# A nanobody against an archaeal MIP18 family-like protein

Our target is an archaeal protein containing a MIP18 family-like domain, and the sequence we use may be just one domain of it.

Here is the target: MSGGAMSEKKRRASLLQVASLLKAWPEPHGQNELNIKAVDLNDGLLRIAIEPSRSQCPCCLLDLAYLRTKLAKKKGIDNVHIEVMGVPAANRWTKSLNR

And here is our starting nanobody: EVQLVESGGGVVQPGGSLRLSCAASGSISSNNFMAWYRQAPGKQRELVALIFPGGTTDSADSVKGRFTISRVNAKDTVYLQMNSLRPEDTALYYCYMADLGRPGGPDYWGQGTLVTVSS

Predicted starting complex, target first:
Amino acid sequence: MSGGAMSEKKRRASLLQVASLLKAWPEPHGQNELNIKAVDLNDGLLRIAIEPSRSQCPCCLLDLAYLRTKLAKKKGIDNVHIEVMGVPAANRWTKSLNR
Amino acid sequence: EVQLVESGGGVVQPGGSLRLSCAASGSISSNNFMAWYRQAPGKQRELVALIFPGGTTDSADSVKGRFTISRVNAKDTVYLQMNSLRPEDTALYYCYMADLGRPGGPDYWGQGTLVTVSS
Repeated sequence: MSGGAMSEKKRRASLLQVASLLKAWPEPHGQNELNIKAVDLNDGLLRIAIEPSRSQCPCCLLDLAYLRTKLAKKKGIDNVHIEVMGVPAANRWTKSLNR
Repeated sequence: EVQLVESGGGVVQPGGSLRLSCAASGSISSNNFMAWYRQAPGKQRELVALIFPGGTTDSADSVKGRFTISRVNAKDTVYLQMNSLRPEDTALYYCYMADLGRPGGPDYWGQGTLVTVSS
């Protein structure tokens, strides 16, 4: 149980860092491109569900790849899975982002 | 512009319960990060509980098992159920919100609602 308590303390700190980063993340092209639909962190795996506001924006998907890299550097985060939803080819983009 | 309106604070005896509410007014998406913070006199503000879009929650060790954060579906209202209150829970409780559906937007704080736990 002591390991669980330490993990929960790190989890809270990591979740606060995620919220701060997502709040401050600049939109590509200065427009409202992304919608954050869910955030979850368990055992160092961060899962984020995102519904892009534009279905055909390659720059937005490259921006998501960069976002994934920055999130993976945060303390308490070992891996990041970004789930893309609500656009054509969402499954292909999700697979590409999470390689 | 968003305004956060807290309510539910008051004076209770040790062991008592209170339910705080935080309602957001204005144009904000239902996909937001919300949290409760508290600040006792002469102390630094501290996180009490947080909730993400999709329902993920967490809370401070000092209140775990006693306080529960929740949200009413797509409404811009978050609650903090406080049970088994102790004198050390006495503080001004603040609601915080950041709209994750529009990254880069400002964050918002409520005015605070006072909770006093005394015999």

The site combines a helical stretch from Glu8 to Ala24, a loop including Trp25 and Glu27, and a strand from Leu34 to Asp40. We number each chain sequentially, without an antibody scheme. All the structures and binding effects here are model predictions, so please don't take them as experimental findings. We compare each design with the baseline, meaning the best design so far.

## 1. R102L

We begin with R102L, in CDR3. Predicted outcome: essentially no change in affinity. Arg102 only brushes the target's Asn32, whereas leucine hydrogen-bonds to it through the backbone. The binder's Asn31 and Gly105 also gain hydrogen bonds, but these extra contacts bring no clear advantage, and we keep the starting design.

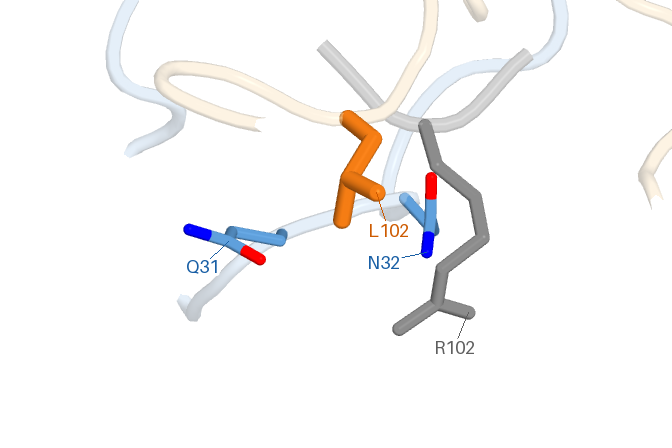
R102L near the target's Gln31 and Asn32, with the old side chain gray, the new one orange and target residues blue. Each close-up shows one of several predicted models, with close polar atoms joined by dashes; some don't hold up in repeat predictions, and the text doesn't count them.

## 2. F33R

Introducing F33R in CDR1 is predicted to lower binding sharply. Phe33 rests against the target's Ala19, and with arginine there is no reliable model of the complex. A charged group is probably a poor partner for this nonpolar face of the helix.

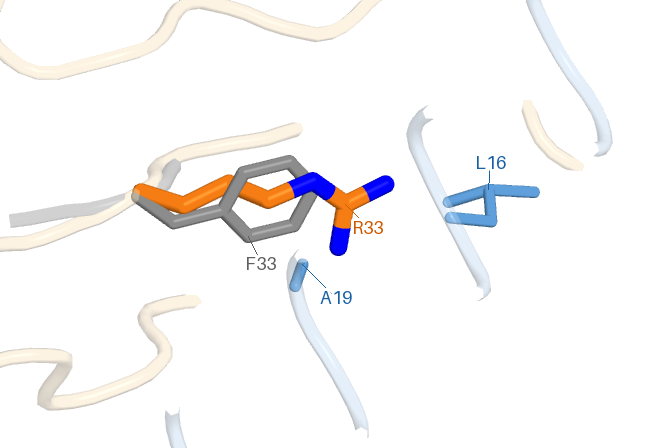
F33R overlaid on the baseline pose, with the target's Leu16 and Ala19.

## 3. A98L

In the A98L variant, the modelled interaction with the target is strengthened. Ala98, in CDR3, touches the target's Lys23, and leucine reaches Ala19 as well, plausibly filling spare room beside the helix. The binder's Leu100 also gains a backbone hydrogen bond with target Ile36, and its Leu47 now meets target Arg12. This becomes our baseline.

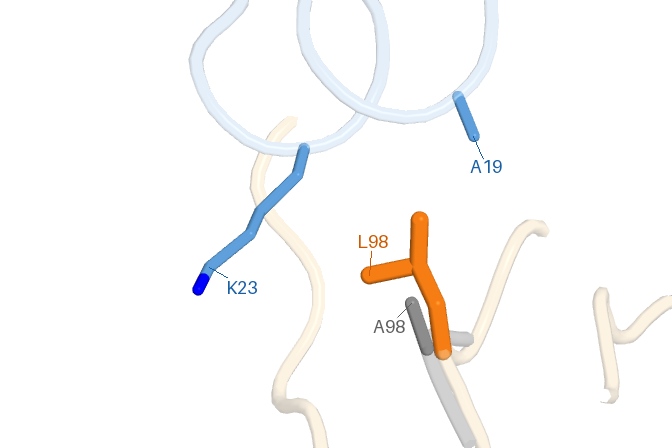
A98L beside the target's Ala19 and Lys23.

## 4. T56S+G101S+D107N

Now take T56S+G101S+D107N. Predicted outcome: a large loss of affinity. In the baseline, Thr56 of CDR2 hydrogen-bonds to the target's Asp40 and Val39 backbone. In CDR3, Gly101 grazes the target strand and Asp107 forms a salt bridge with target Lys23. The variant cannot be placed with confidence. Losing the threonine methyl or the aspartate charge could matter, but we can't separate the changes.

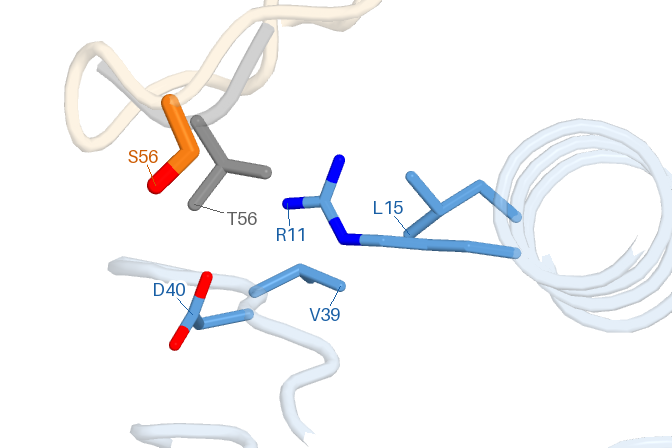
T56S overlaid on the baseline pose, with the target's Arg11, Leu15, Val39 and Asp40.

## 5. D58S

Introducing D58S in CDR2 is expected to raise binding. Asp58 makes a salt bridge with the target's Arg11 and a hydrogen bond to the Arg12 backbone. Serine gives up the bridge, stays against Arg12, and hydrogen-bonds to both it and Glu8. A like-charge encounter between binder Lys64 and target Arg12 also disappears.

Why might giving up a salt bridge help? The target's acidic Glu8 sits beside those arginines, so a small, neutral hydroxyl may suit the mixed charges better. We carry D58S forward alongside A98L.

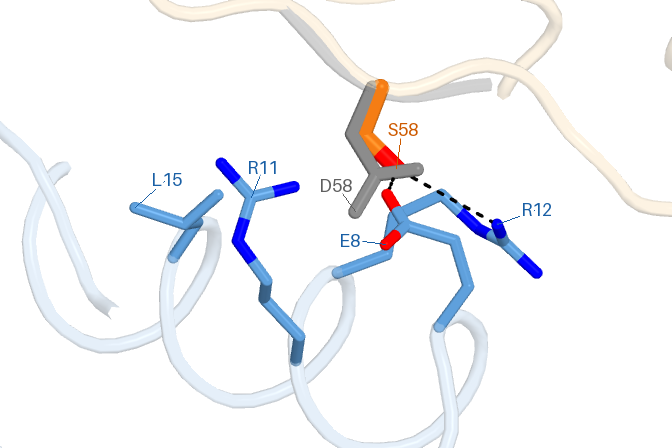
D58S among the target's Glu8, Arg11, Arg12 and Leu15.

## 6. G101F

In the G101F variant, the predicted interaction is greatly weakened. Gly101 lies at the edge of the target's Leu34 and Asn35, and phenylalanine finds no stable partner. The pose shifts, separating binder Leu100 from target Ile36 and binder Pro103 from target Glu27. This version of CDR3 apparently cannot present the ring usefully.

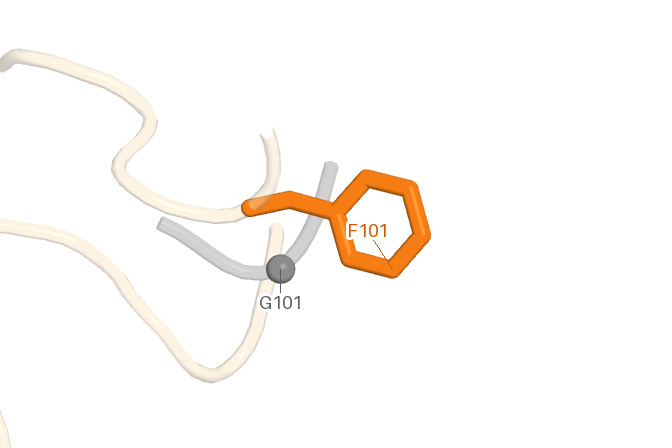
G101F, with the old binder laid onto the new pose and no target residue close enough to draw.

## 7. N31I

Next is N31I, in CDR1. Predicted outcome: a steep drop in affinity. Asn31 lies against the target's Ile36 and Lys37, and isoleucine leaves no convincing pose. The edge of a strand offers polar backbone groups, which may suit an amide better than a branched hydrocarbon.

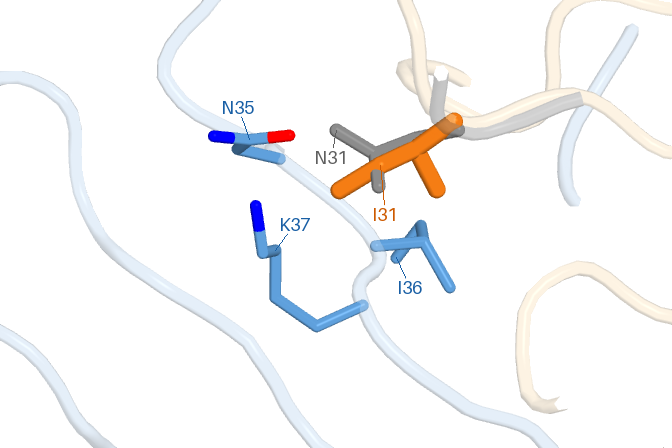
N31I overlaid on the baseline pose, with the target's Asn35, Ile36 and Lys37.

## 8. G105V

Introducing G105V in CDR3 is computed to lower binding substantially. Gly105 only skims the target's Lys23, yet valine leaves the binder's placement uncertain. So light a contact doesn't explain the result; perhaps the loop needs glycine's small size or backbone freedom.

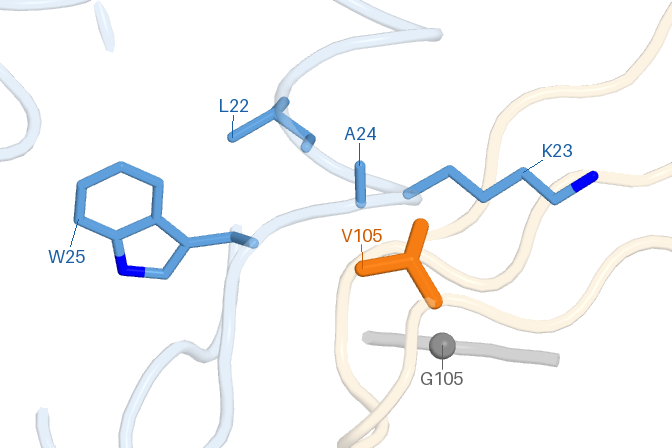
G105V overlaid on the baseline pose, with target residues Leu22 through Trp25.

## 9. T57D

In the T57D variant, the modelled interaction is about the same. This CDR2 position hydrogen-bonds to the target's Arg11 through its backbone, and aspartate does likewise, which probably explains the tolerance. Binder Pro103 loses contact with target Glu27 at no evident cost. The baseline keeps threonine.

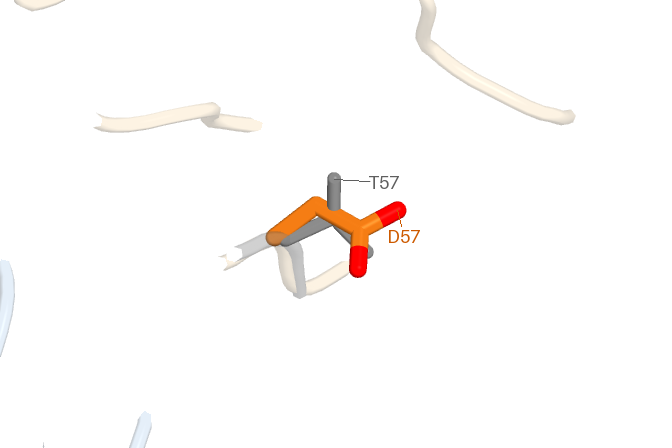
T57D, with no target residue close enough to draw.

## 10. F52S

Consider F52S, in CDR2. Predicted outcome: a major loss of affinity. Phe52 spans the target's Leu15 and Ala19 on the helix and Val39 on the strand. Serine yields no dependable pose, presumably because it is too small and polar to cover that patch.

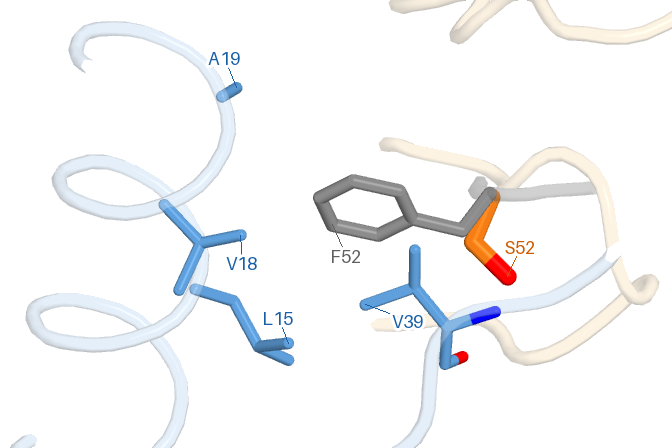
F52S overlaid on the baseline pose, with the target's Leu15, Val18, Ala19 and Val39.

## 11. L98W

Introducing L98W is predicted to lower binding markedly. Leucine contacts the target's Ala19 and Lys23. Tryptophan keeps Lys23 but trades Ala19 for Leu22, and the backbone bond between binder Leu100 and target Ile36 is lost. Together with the alanine we started from, this suggests a preferred size: leucine fills the space, while tryptophan disturbs the loop.

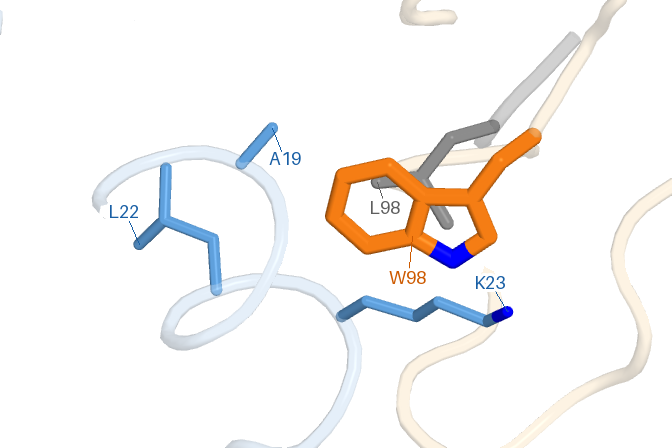
L98W beside the target's Ala19, Leu22 and Lys23.

## 12. G104H

In the G104H variant, the computed interaction is much weaker. Gly104, in CDR3, sits lightly against the target's Leu22, Lys23 and Trp25. With histidine, no trustworthy complex emerges. A ring may crowd this spot, or the turn may need a shape that glycine adopts more easily.

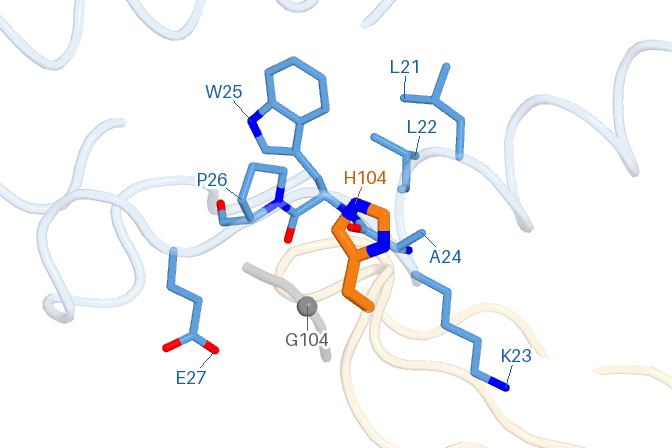
G104H overlaid on the baseline pose, with target residues Leu21 through Glu27.

## 13. F52L

We return to CDR2 with F52L. Predicted outcome: a large loss of affinity. The phenylalanine contacts with the target's Leu15, Ala19 and Val39 give way to an unresolved pose. Since leucine and serine both fare badly, being hydrophobic seems insufficient here. The patch probably calls for the ring's reach and flat shape.

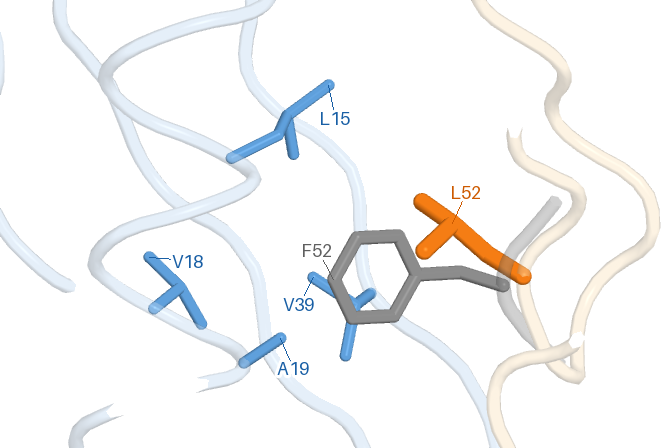
F52L overlaid on the baseline pose, with the target's Leu15, Val18, Ala19 and Val39.

## 14. P53W+T57Y+G104W

Introducing P53W+T57Y+G104W is expected to lower binding severely. In the baseline, Pro53 touches target Lys37 and shares a backbone hydrogen bond with target Val39. Thr57 bonds to target Arg11, and Gly104 brushes the region around target Trp25. With three bulky aromatics, we get no reliable placement. Design 12 makes position 104 a suspect, but the other changes may contribute.

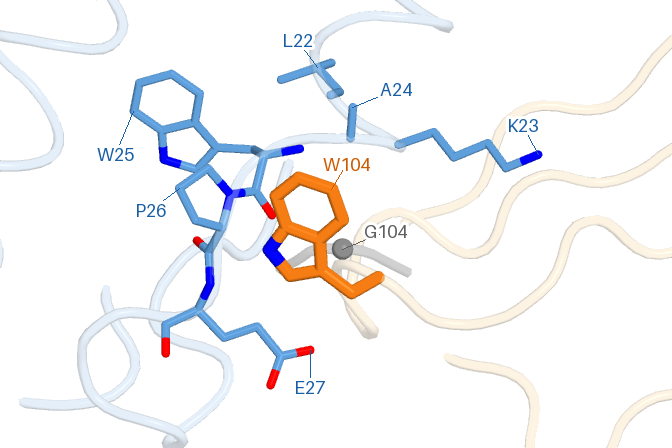
G104W overlaid on the baseline pose, with target residues Leu22 through Glu27.

## 15. L50V+S59N+G105A

In the L50V+S59N+G105A variant, the predicted interaction is far weaker. In CDR2, Leu50 covers the target's Leu15 and Leu16, while valine meets Ala19 instead. Asn59 loses serine's backbone bond to target Arg12, and Ala105 loses glycine's light touch on target Lys23.

The binder's Asn31 gains bonds to the target strand, but its Pro53 and Thr56 lose hydrogen bonds to target Val39 and Asp40, respectively. CDR2 seems to sit less well, though we can't blame any single change.

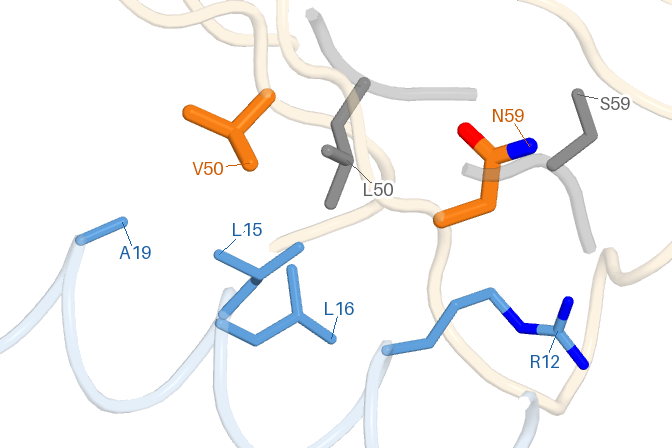
L50V+S59N with the target's Arg12, Leu15, Leu16 and Ala19.

## 16. S58D+L98P+R102L

Here we have S58D+L98P+R102L. Predicted outcome: a heavy loss of affinity. The baseline has Ser58 bonding to target Glu8 and Arg12, Leu98 against target Ala19 and Lys23, and Arg102 grazing target Asn32 and Leu34. The variant has no credible pose. It undoes one helpful change and replaces another with proline, so both are suspects, whereas R102L alone is neutral in the starting design.

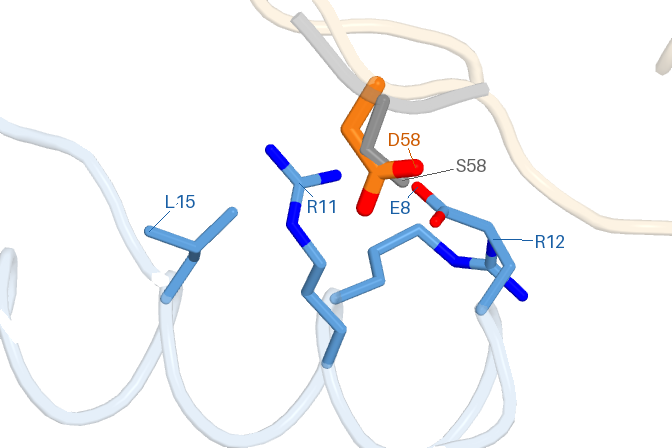
S58D overlaid on the baseline pose, with the target's Glu8, Arg11, Arg12 and Leu15.

## 17. G55V+D99P+G101F

Introducing G55V+D99P+G101F is predicted to raise binding. Position 55, in CDR2, has no lasting target contact before or after, and position 99, in CDR3, gains only a faint one with target Lys23. But where Gly101 merely grazes the strand, Phe101 nestles among the target's Leu22, Trp25, Glu27, Leu34 and Ile36, and adds a backbone bond with Leu22. Binder Asn31 gains hydrogen bonds to the strand backbone, while binder Leu100 loses its own.

Remember that G101F alone fares badly in design 6. Proline may shape CDR3 so that the ring can reach its partners, although nothing separates its effect from that of Val55. All three changes enter the baseline.

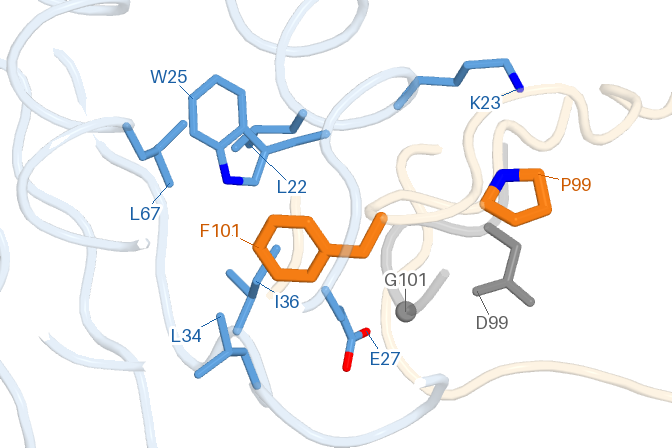
D99P+G101F, with the old binder laid onto the new pose, near target residues including Leu22, Trp25, Leu34 and Ile36.

## 18. F101G

In the F101G variant, the modelled interaction is weakened. Glycine keeps the backbone bond with target Leu22 and adds one with Leu34, but the ring's packing is gone. CDR1 gains hydrogen bonds to target Glu33, while CDR2 loses some packing. This isolates a contribution from phenylalanine when Val55 and Pro99 are present, so we keep it.

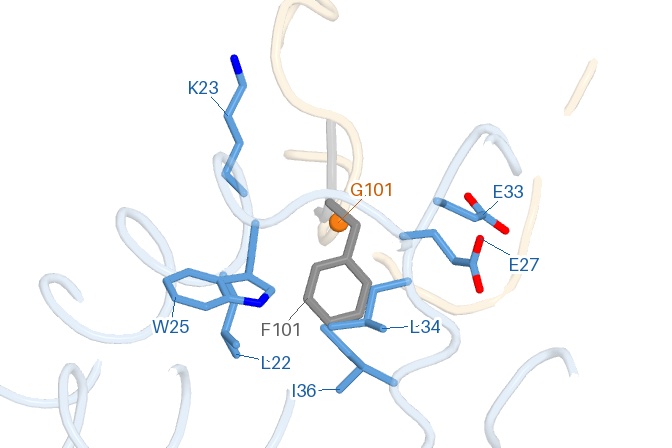
F101G among target residues including Leu22, Trp25, Glu27, Leu34 and Ile36.

## 19. N31P+L50I+G54R

Now consider N31P+L50I+G54R. Predicted outcome: a large fall in affinity. Pro31 still touches target Ile36, but lacks asparagine's hydrogen bonds to the Leu34 and Ile36 backbone. Position 50 switches from target Leu16 to Leu15, and Arg54 leans on target Lys37, which glycine only brushes. Binder Thr56 loses its hydrogen bond to target Asp40, and binder Arg102 its salt bridge with target Glu27. Lost polar bonds and neighboring positive charges could both contribute; we can't apportion the effect.

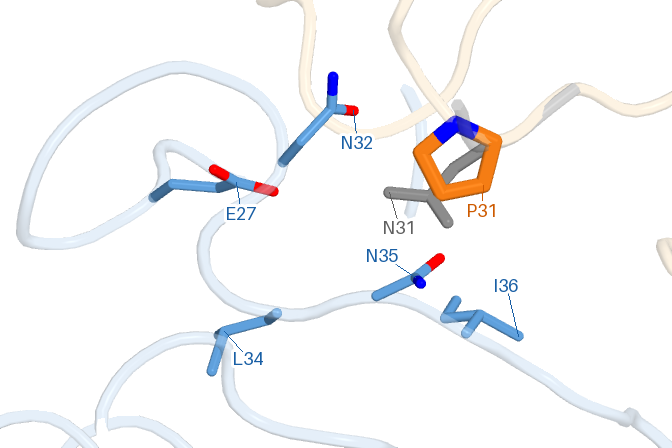
N31P near the target's Glu27, Asn32, Leu34, Asn35 and Ile36.

## What this target wants

Our best is design 17, which carries G55V+D58S+A98L+D99P+G101F relative to the start. It is predicted to bind far better than the starting nanobody, and its interface is modelled with confidence.

Here is its sequence: EVQLVESGGGVVQPGGSLRLSCAASGSISSNNFMAWYRQAPGKQRELVALIFPGVTTSSADSVKGRFTISRVNAKDTVYLQMNSLRPEDTALYYCYMLPLFRPGGPDYWGQGTLVTVSS

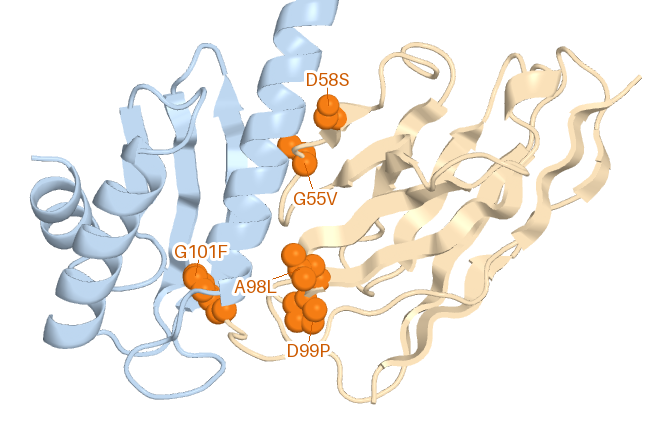
The whole final complex, with the target pale blue, the binder pale orange and side chains that differ from the start as orange spheres.

Along the target helix, from Leu15 to Lys23, the predictions favor fitted hydrophobic cover from the binder's Phe33, Leu47, Leu50, Phe52, Leu98 and Leu100. Among the residues tried, they prefer phenylalanine at 33 and 52 and the medium-sized leucine at 98. They also favor Phe101 against the target's Leu22, Trp25, Leu34 and Ile36, though we see that benefit only alongside Val55 and Pro99.

Around this core, they favor neutral hydrogen-bonding side chains on the binder: Asn31 and Thr56 along the target strand, and Ser58 by the target's Glu8 and Arg12. Salt bridges join binder Asp61 to target Arg12 and binder Arg102 to target Glu27. Binder position 57 works through its backbone and tolerates aspartate.

So what should we avoid in the binder? The predictions argue against arginine at 33, a smaller side chain at 52, tryptophan at 98, a nonpolar replacement for Asn31, and added bulk at Gly104 or Gly105, where CDR3 seems to need room to turn against the target.